# Minibinder design against a ThiS family protein

The target was a ThiS family protein from Candidatus Methanofastidiosa.

Target sequence: MKILYFGDLKDITLKREEDIEVESIKISDLKNLLSEKYPPLKESFLNDEVRIIVNGKDYSFTGGDKTLISKGFEIALFSPVGGG

Starting binder sequence: SDEFDKAIREVLRIIRDALENGRIDELYDELEEALKELKGYSSGITTDQMAAFIRILKEKAERIEEAETSEEKKKAEGELYAAIYSFAKANGLI

The two are predicted to dock like this:
């Protein structure tokens, strides 16, 4: 599974992409994994300041936090334009 | 590439500013300027393709401005980010 970091999120992770080797997890599980690896992202997720694109679609159309993701998926993360 | 990351960061900043200050009418020219350097670093993007992308970005920003509820706004924002992802993917930038 590949994670892509856009905009201000790249300043937090210091990388544009990374691979995470998992079988199948929810987006909520991914948020927890990334929050542990990058503590500033925990606050960003809690404040609804991360937008999530799952294989080219906004995650709200795929099931939100309950969206199942697995090997071969691409998850793009953006900082919001609307400020929150 | 650094050029792509920089360009998208600038695109998102420009759109945010336009939405905050009500300057959507100026958005096309500002986005064109921000994406000008990207065209110089990518051999596969034509002038017509760039113009179409800028029009899509402006259209999606207009949907965000027009949204009346938080739910509608979030959905409209998602379409903007999906368009950026699709453009980047189609052109080998990610």
């Amino acid at each position: 599974m590949k994670i892509l970091y856009f905009g201000d999120l790249k300043d937090i992770t210091l990388k544009r992409e990374e691979d995470i080797e998992v079988e199948s997890i929810k987006i909520s599980d991914l948020k927890n994994l990334l929050s542990e690896k990058y503590p500033p992202l925990k606050e960003s997720f809690l404040n609804d300041e991360v937008r999530i694109i799952v294989n080219g679609k906004d995650y709200s159309f795929t099931g939100g936090d309950k969206t199942l993701i697995s090997k071969g998926f691409e998850i793009a993360l953006f900082s919001p334009v609307g400020g929150g | 590439s650094d050029e792509f990351d920089k360009a998208i960061r600038e695109v998102l900043r420009i759109i945010r500013d336009a939405l905050e200050n009500g300057r959507i009418d100026e958005l096309y020219d500002e986005l064109e300027e921000a994406l000008k350097e990207l065209k110089g670093y990518s051999s596969g993007i034509t002038t017509d393709q760039m113009a179409a992308f800028i029009r899509i970005l402006k259209e999606k920003a207009e949907r965000i401005e027009e949204a009346e509820t938080s739910e509608e706004k979030k959905k409209a924002e998602g379409e903007l980010y999906a368009a950026i992802y699709s453009f980047a993917k189609a052109n080998g930038l990610i």

Every structure and outcome here is a computed view of the interface, not a laboratory measurement.

## Round 1: Glu77

The starting design, serving as the first template, received tryptophan in place of Glu77. This helix 4 glutamate had formed a salt bridge with target Arg51 and rested against target Val81. The variant showed greatly reduced predicted binding and was dropped. Trp77 found no lasting partner, and binder Ile15, Leu19 and Leu80 all lost Val81. Removing the charge pair probably loosened this whole patch.

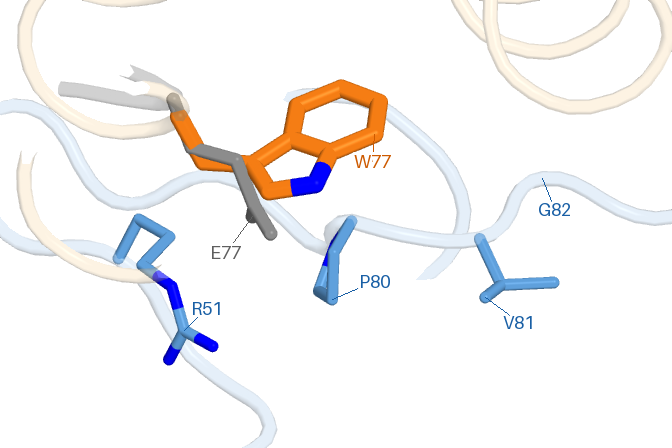
Tryptophan (orange) in place of Glu77 (gray), with target Arg51, Pro80, Val81 and Gly82 (blue). These views use one predicted model apiece and draw its polar contacts as dashes; the text goes by what most predictions agree on, which may be fewer bonds.

## Round 2: Lys89

Arginine went in place of Lys89, a helix 4 residue paired with target Glu74. The change had a neutral influence on predicted binding, and the template stayed. Arg89 made the same salt bridge, suggesting that either positive side chain could serve.

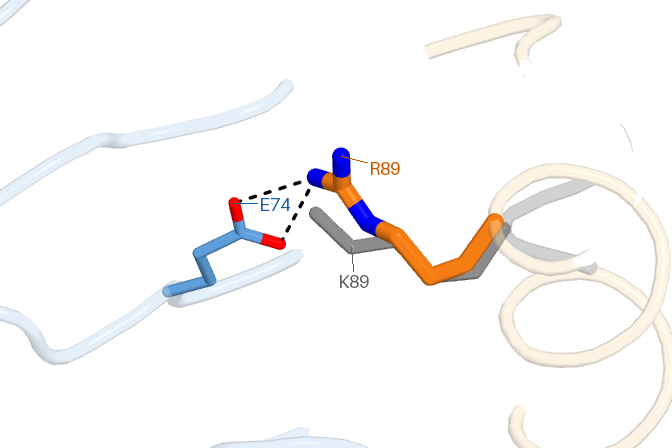
Arginine in place of Lys89, with target Glu74.

## Round 3: Leu80

Alanine went in place of Leu80, which lay against target Val81 from helix 4. In terms of predicted binding, this made the binder inferior to the template, so leucine stayed. Ala80 kept no regular contact with the target, and binder Leu19 also lost Val81. A methyl group was probably too small to help enclose the valine.

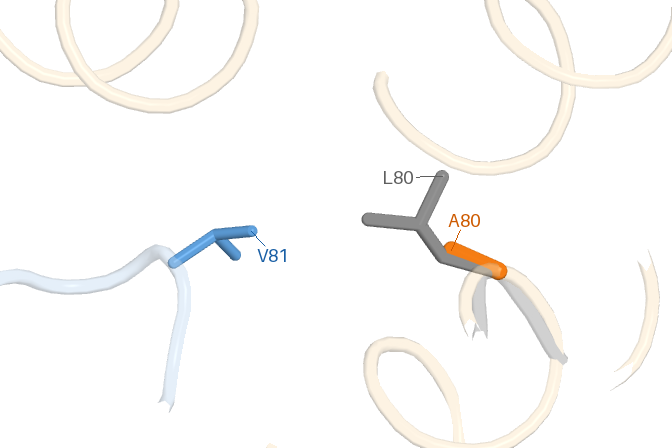
Alanine in place of Leu80, with target Val81.

## Round 4: Asp5

Glutamate went in place of Asp5, a helix 1 residue that formed salt bridges with target Lys10 and Arg16. Versus the template, the variant was predicted to be an equally good binder, and it was not adopted. Glu5 still touched both residues but bridged to neither, which suggested that those charge pairs were dispensable.

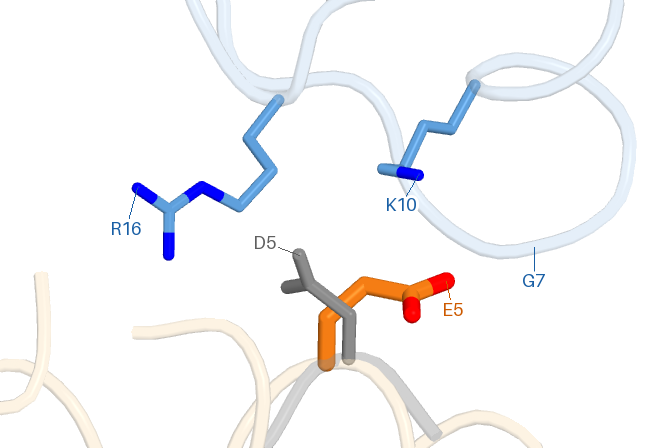
Glutamate in place of Asp5, with target Gly7, Lys10 and Arg16.

## Round 5: Glu77

Lysine went in place of Glu77, the partner of target Arg51 and Val81. The modelled association was far weaker than in the template, and the change was discarded. Lys77 settled on no target residue, while binder Leu12, Ile15 and Leu19 lost Val81. Charge repulsion may have contributed, but uncharged tryptophan had also fared badly, so the missing glutamate was the likelier common cause.

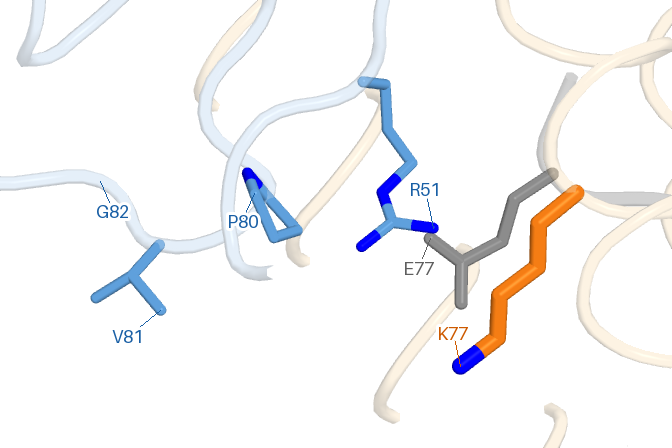
Lysine in place of Glu77, with target Arg51, Pro80, Val81 and Gly82.

## Round 6: Asp5

Asparagine went in place of Asp5, removing the charge that paired with target Lys10 and Arg16. Relative to the template, the predicted interaction was neither stronger nor weaker, and aspartate stayed. Asn5 remained against both residues, and binder Asp2 picked up a salt bridge with target Arg16, possibly making up for the lost charge.

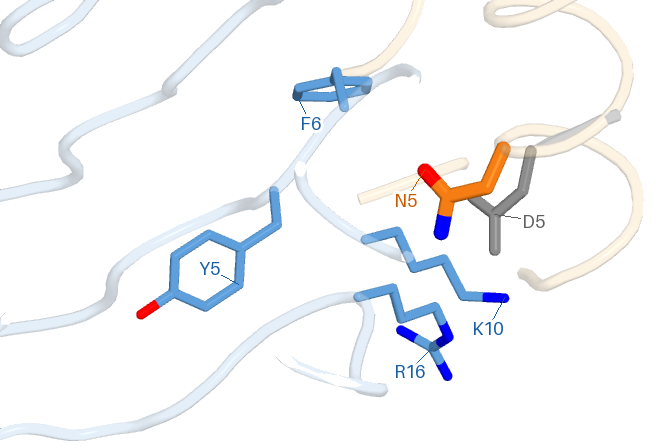
Asparagine in place of Asp5, with target Tyr5, Phe6, Lys10 and Arg16.

## Round 7: Arg16

Serine went in place of the binder's Arg16, which reached from helix 1 to touch target Val81 and hydrogen-bond to the backbone of target Pro80. The variant showed reduced predicted binding and was set aside. Ser16 still touched Val81 and bonded to the target's Gly82 backbone instead, but binder Ile15 lost Val81. The longer side chain probably covered this target loop better.

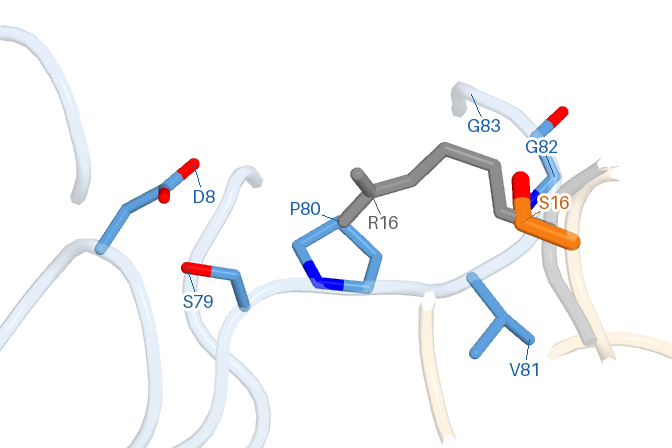
Serine in place of binder Arg16, with target Pro80, Val81 and Gly82.

## Round 8: Leu80 and Tyr81

Phenylalanine went in place of both Leu80 and Tyr81 on helix 4. The leucine had touched target Val81. The tyrosine had lain against target Arg51, Ile53, Phe78 and Val81, with a hydrogen bond to the Val81 backbone. Together the changes favored predicted binding, and the variant became the template.

Phe80 only grazed Val81. Phe81 gave up the hydrogen bond but kept the tyrosine's neighbors and added target Ser79 and Pro80, while binder Lys74 and Glu77 settled against Arg51. A ring without a hydroxyl may have sat more snugly in this largely nonpolar site, although neither change was tested alone.

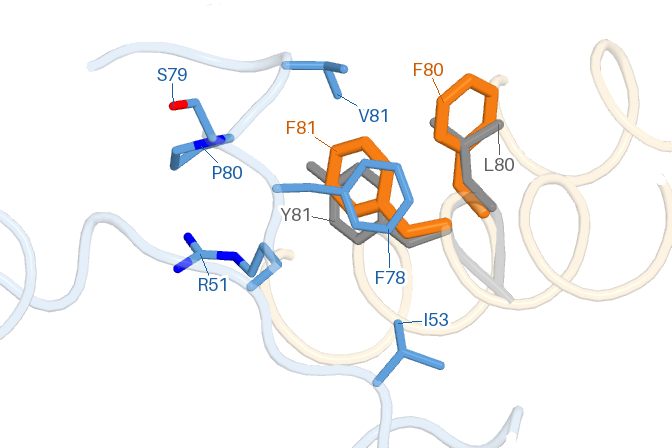
Phenylalanine in place of Leu80 and Tyr81, with target Arg51, Ile53, Phe78, Ser79, Pro80 and Val81.

## Round 9: Ile8 and Leu19

On helix 1, alanine went in place of Ile8, which brushed target Phe6, and phenylalanine in place of Leu19, which touched target Val81. In terms of predicted binding, the pair made the binder far inferior to the template and was rejected. Neither new residue held on to the target, and binder Ile15 and Arg16 lost their grip on the loop around Val81. Helix 1 may have shifted, but either change could have been responsible.

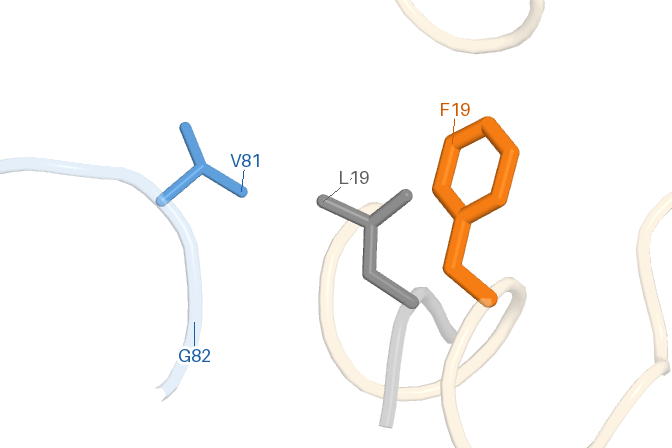
Phenylalanine in place of Leu19, with target Val81 and Gly82.

## Round 10: Asp5 and Leu12

Arginine went in place of Asp5, the charge partner of target Lys10 and Arg16, and phenylalanine in place of Leu12, a helix 1 residue in marginal contact with target Val81. Versus the template, the variant was predicted to be the weaker binder, and it was not kept. Arg5 hydrogen-bonded to the backbone of target Tyr5 and Arg16 but brought its positive charge close to that arginine. Phe12 met target Phe78, which binder Ile84 lost. Repulsion or crowding could each explain the result.

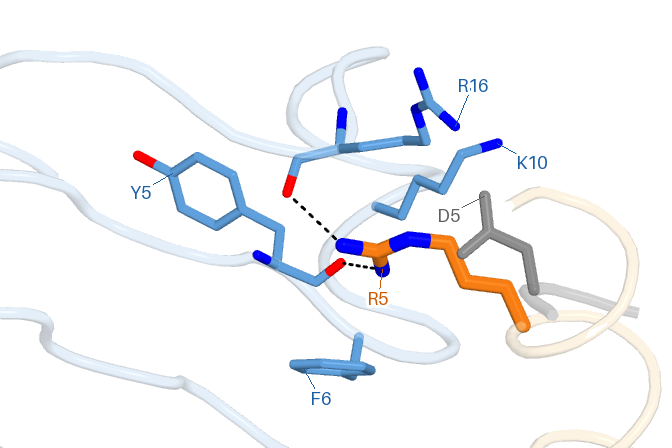
Arginine in place of Asp5, with target Tyr5, Phe6, Lys10 and Arg16.

## Round 11: Phe81 and Tyr85

Leucine went in place of both Phe81 and Tyr85 on helix 4. Phe81 had covered target Arg51, Ile53 and the stretch from Phe78 to Val81. Tyr85 had touched target Leu4, Ile53 and Gly56 and hydrogen-bonded to target Glu74. The modelled association was far weaker than in the template, so both rings stayed.

Leu81 no longer reached Ile53, Ser79 or Pro80. Leu85 lay against target Phe6, Ile53 and Phe78, with no bond to Glu74. Nonpolar character alone was apparently insufficient, though the cost could not be divided between the positions.

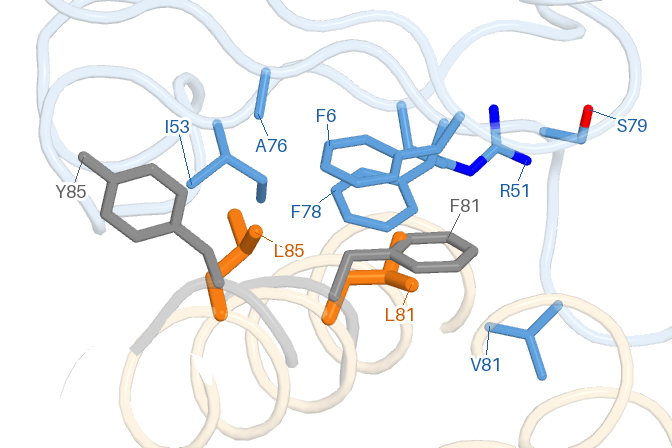
Leucine in place of Phe81 and Tyr85, with target Phe6, Arg51, Ile53, Phe78 and Val81.

## Round 12: Glu77

Methionine went in place of Glu77. In this template the glutamate formed a salt bridge with target Arg51, touched target Pro80 and Val81, and hydrogen-bonded to the target backbone at Val81 and Gly82. The change made the predicted interaction much weaker and was discarded. Met77 merely skimmed Arg51. Even a flexible side chain of similar size was no substitute, pointing to the carboxylate as the feature that mattered.

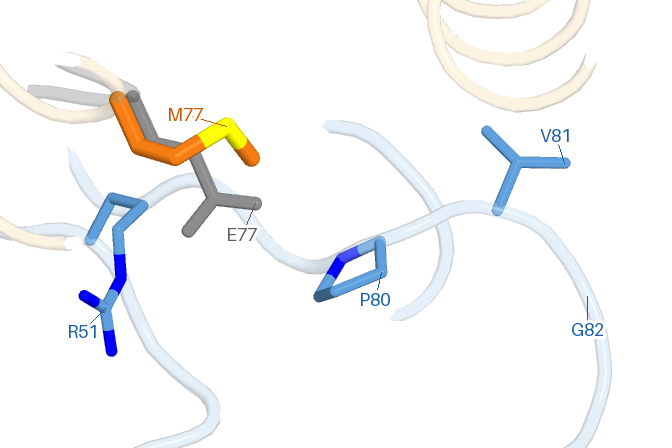
Methionine in place of Glu77, with target Arg51, Pro80, Val81 and Gly82.

## Round 13: Asp5

Glutamate in place of Asp5 was tried on the current template, where the aspartate still paired with target Lys10 and Arg16. The variant showed essentially unchanged predicted binding and was not carried forward. Glu5 kept the Lys10 salt bridge and let go of target Arg16, again suggesting some latitude here.

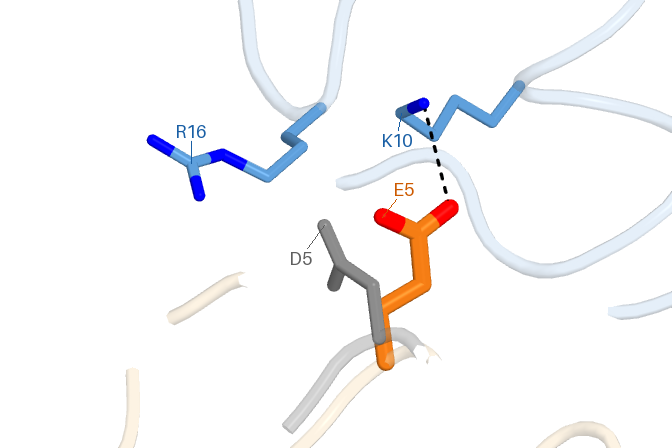
Glutamate in place of Asp5, with target Lys10 and Arg16.

## Round 14: Phe81

Arginine went in place of Phe81, whose ring lay among target Arg51, Ile53 and Phe78 through Val81. The change strongly disfavored predicted binding, and the template stood. The variant could not be placed reliably on the target, so its contacts were unknown. A positive charge was presumably ill suited to a mostly nonpolar site bordered by Arg51.

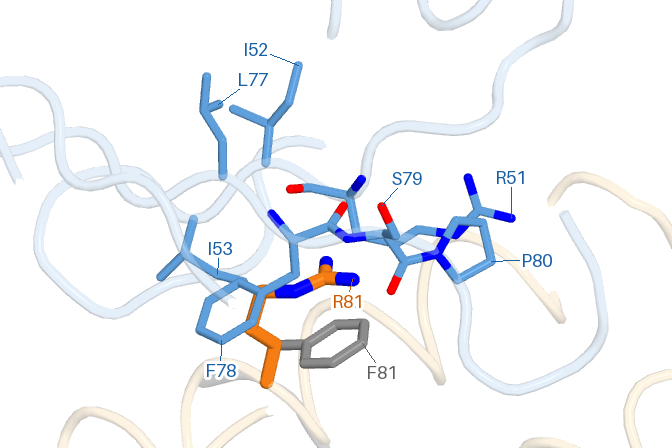
Arginine in place of Phe81, overlaid on the template's pose, with target Arg51, Ile53, Phe78 and Pro80.

## Round 15: Asp2 and Glu79

Glutamate went in place of Asp2, a helix 1 residue with no consistent target partner, and lysine in place of Glu79, which touched target Phe61 from helix 4. In terms of predicted binding, the variant was on par with the template, which was retained. Glu2 stayed free and Lys79 still touched Phe61. That contact probably relied on the side chain's carbon stem more than its charge.

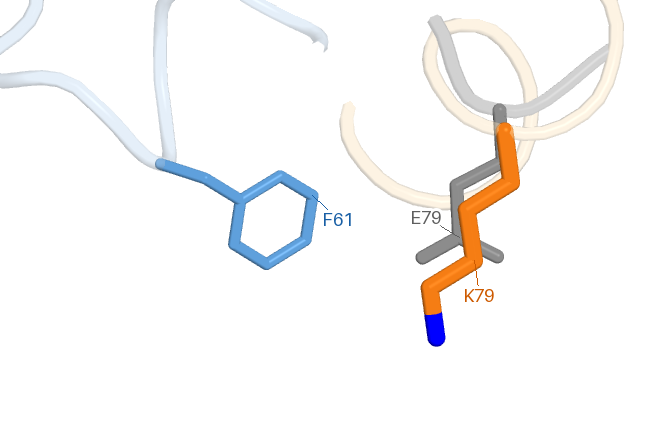
Lysine in place of Glu79, with target Phe61.

## Round 16: Glu77 and Gly78

Tryptophan went in place of Glu77, the link to target Arg51 and the Pro80 to Gly82 loop. Alongside it, phenylalanine went in place of Gly78, which had lightly touched target Ile53 and Asp58. Versus the template, the variant was predicted to be a much weaker binder, and it was dropped.

Trp77 kept only Pro80. The binder's new Phe78 met target Ile53, Lys57 and Asp58, while binder Phe81 lost Ile53. Tryptophan alone had been very costly in round 1, so the result said little about position 78.

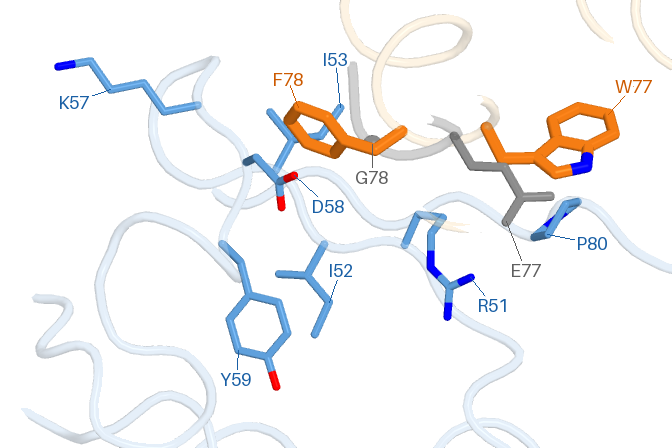
Tryptophan in place of Glu77 and phenylalanine in place of Gly78, with target Arg51, Ile53, Lys57, Asp58 and Pro80.

## Round 17: Lys73

Glutamate went in place of Lys73, a helix 4 residue in faint contact with target Gly82. The modelled association was about as strong as in the template, and lysine stayed. Glu73 only brushed target Gly82 and Gly83, so charge probably mattered little at this edge.

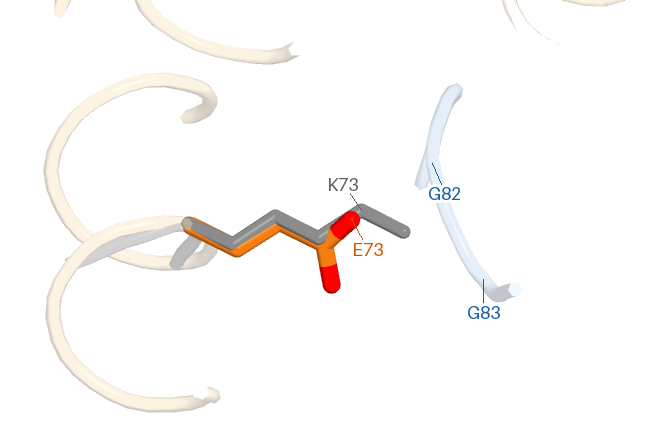
Glutamate in place of Lys73, with target Gly82 and Gly83.

## Round 18: Tyr85

Lysine went in place of Tyr85, which lay on target Leu4, Ile53 and Gly56 and hydrogen-bonded to target Glu74. Relative to the template, this made the predicted interaction far weaker, and it was rejected. No dependable binding arrangement emerged. Lysine could in principle have paired with Glu74, but it probably could not replace the ring's coverage of the nonpolar strand residues.

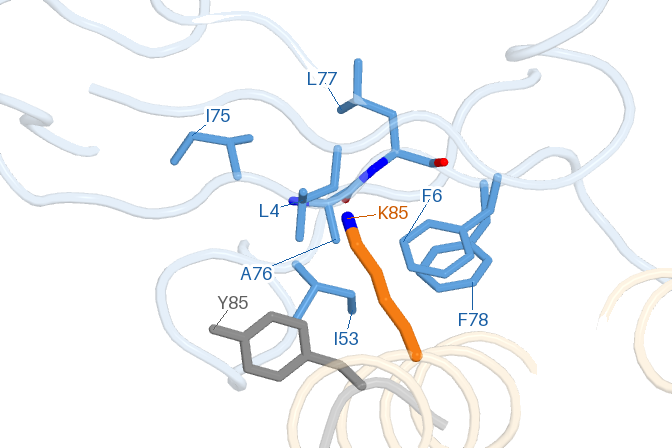
Lysine in place of Tyr85, overlaid on the template's pose, with target Leu4, Phe6, Ile53, Ala76 and Phe78.

## Round 19: Leu12

Lysine went in place of Leu12, which made only glancing contact with target Val81. The variant showed improved predicted binding and became the template. Lys12 hydrogen-bonded to the target backbone at Ser79, Pro80 and Gly84, and to the Ser79 side chain. Binder Arg16 moved from target Pro80 and Val81 to Gly82. The lysine's amino group probably satisfied loop oxygens to which leucine could offer nothing.

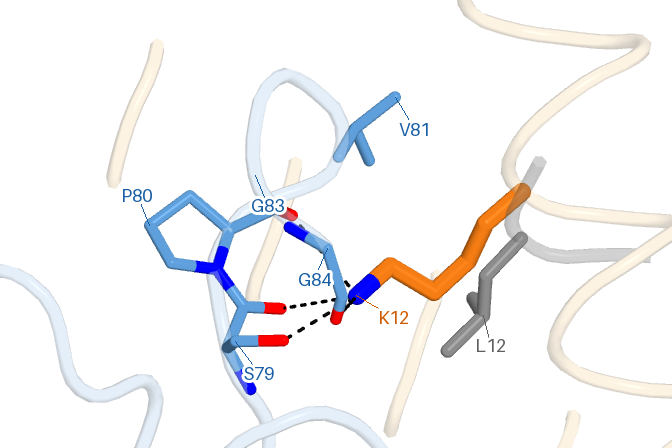
Lysine in place of Leu12, with target Ser79, Pro80, Val81, Gly83 and Gly84.

## The resulting design

The round 19 variant was the best overall, with a confidently modelled interface and much better predicted binding than the start. It carried lysine in place of Leu12 and phenylalanine in place of both Leu80 and Tyr81.

Final binder sequence: SDEFDKAIREVKRIIRDALENGRIDELYDELEEALKELKGYSSGITTDQMAAFIRILKEKAERIEEAETSEEKKKAEGEFFAAIYSFAKANGLI

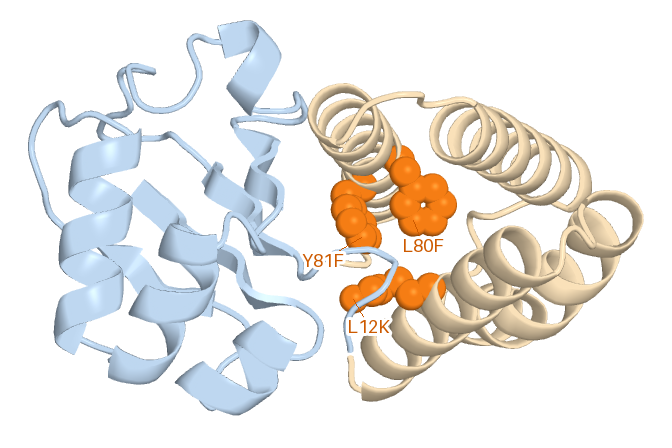
The final complex, with the target pale blue, the binder pale orange and the side chains that differ from the start as orange spheres.

## What this target wants from a binder

The predictions favored an interface carried by binder positions 77, 81 and 85 on helix 4. Position 77 called for glutamate, facing target Arg51 and the Val81 loop. Position 81 suited an aromatic ring over target Ile53 and Phe78, with phenylalanine in the best design. Position 85 suited tyrosine, which covered target Leu4 and Ile53 while bonding to Glu74.

Around the target's C-terminal loop, the predictions favored lysine at binder position 12 as a hydrogen-bond donor, arginine over serine at 16, and a sizeable nonpolar residue at 80 beside target Val81. Binder positions 2, 5, 73, 79 and 89 tolerated the polar alternatives described, apart from arginine at 5, which appeared only in a pair with weaker predicted binding.

The predictions argued most strongly against replacing Glu77, putting a positive charge at 81 or 85, trading both of those rings for leucine, or combining alanine at 8 with phenylalanine at 19.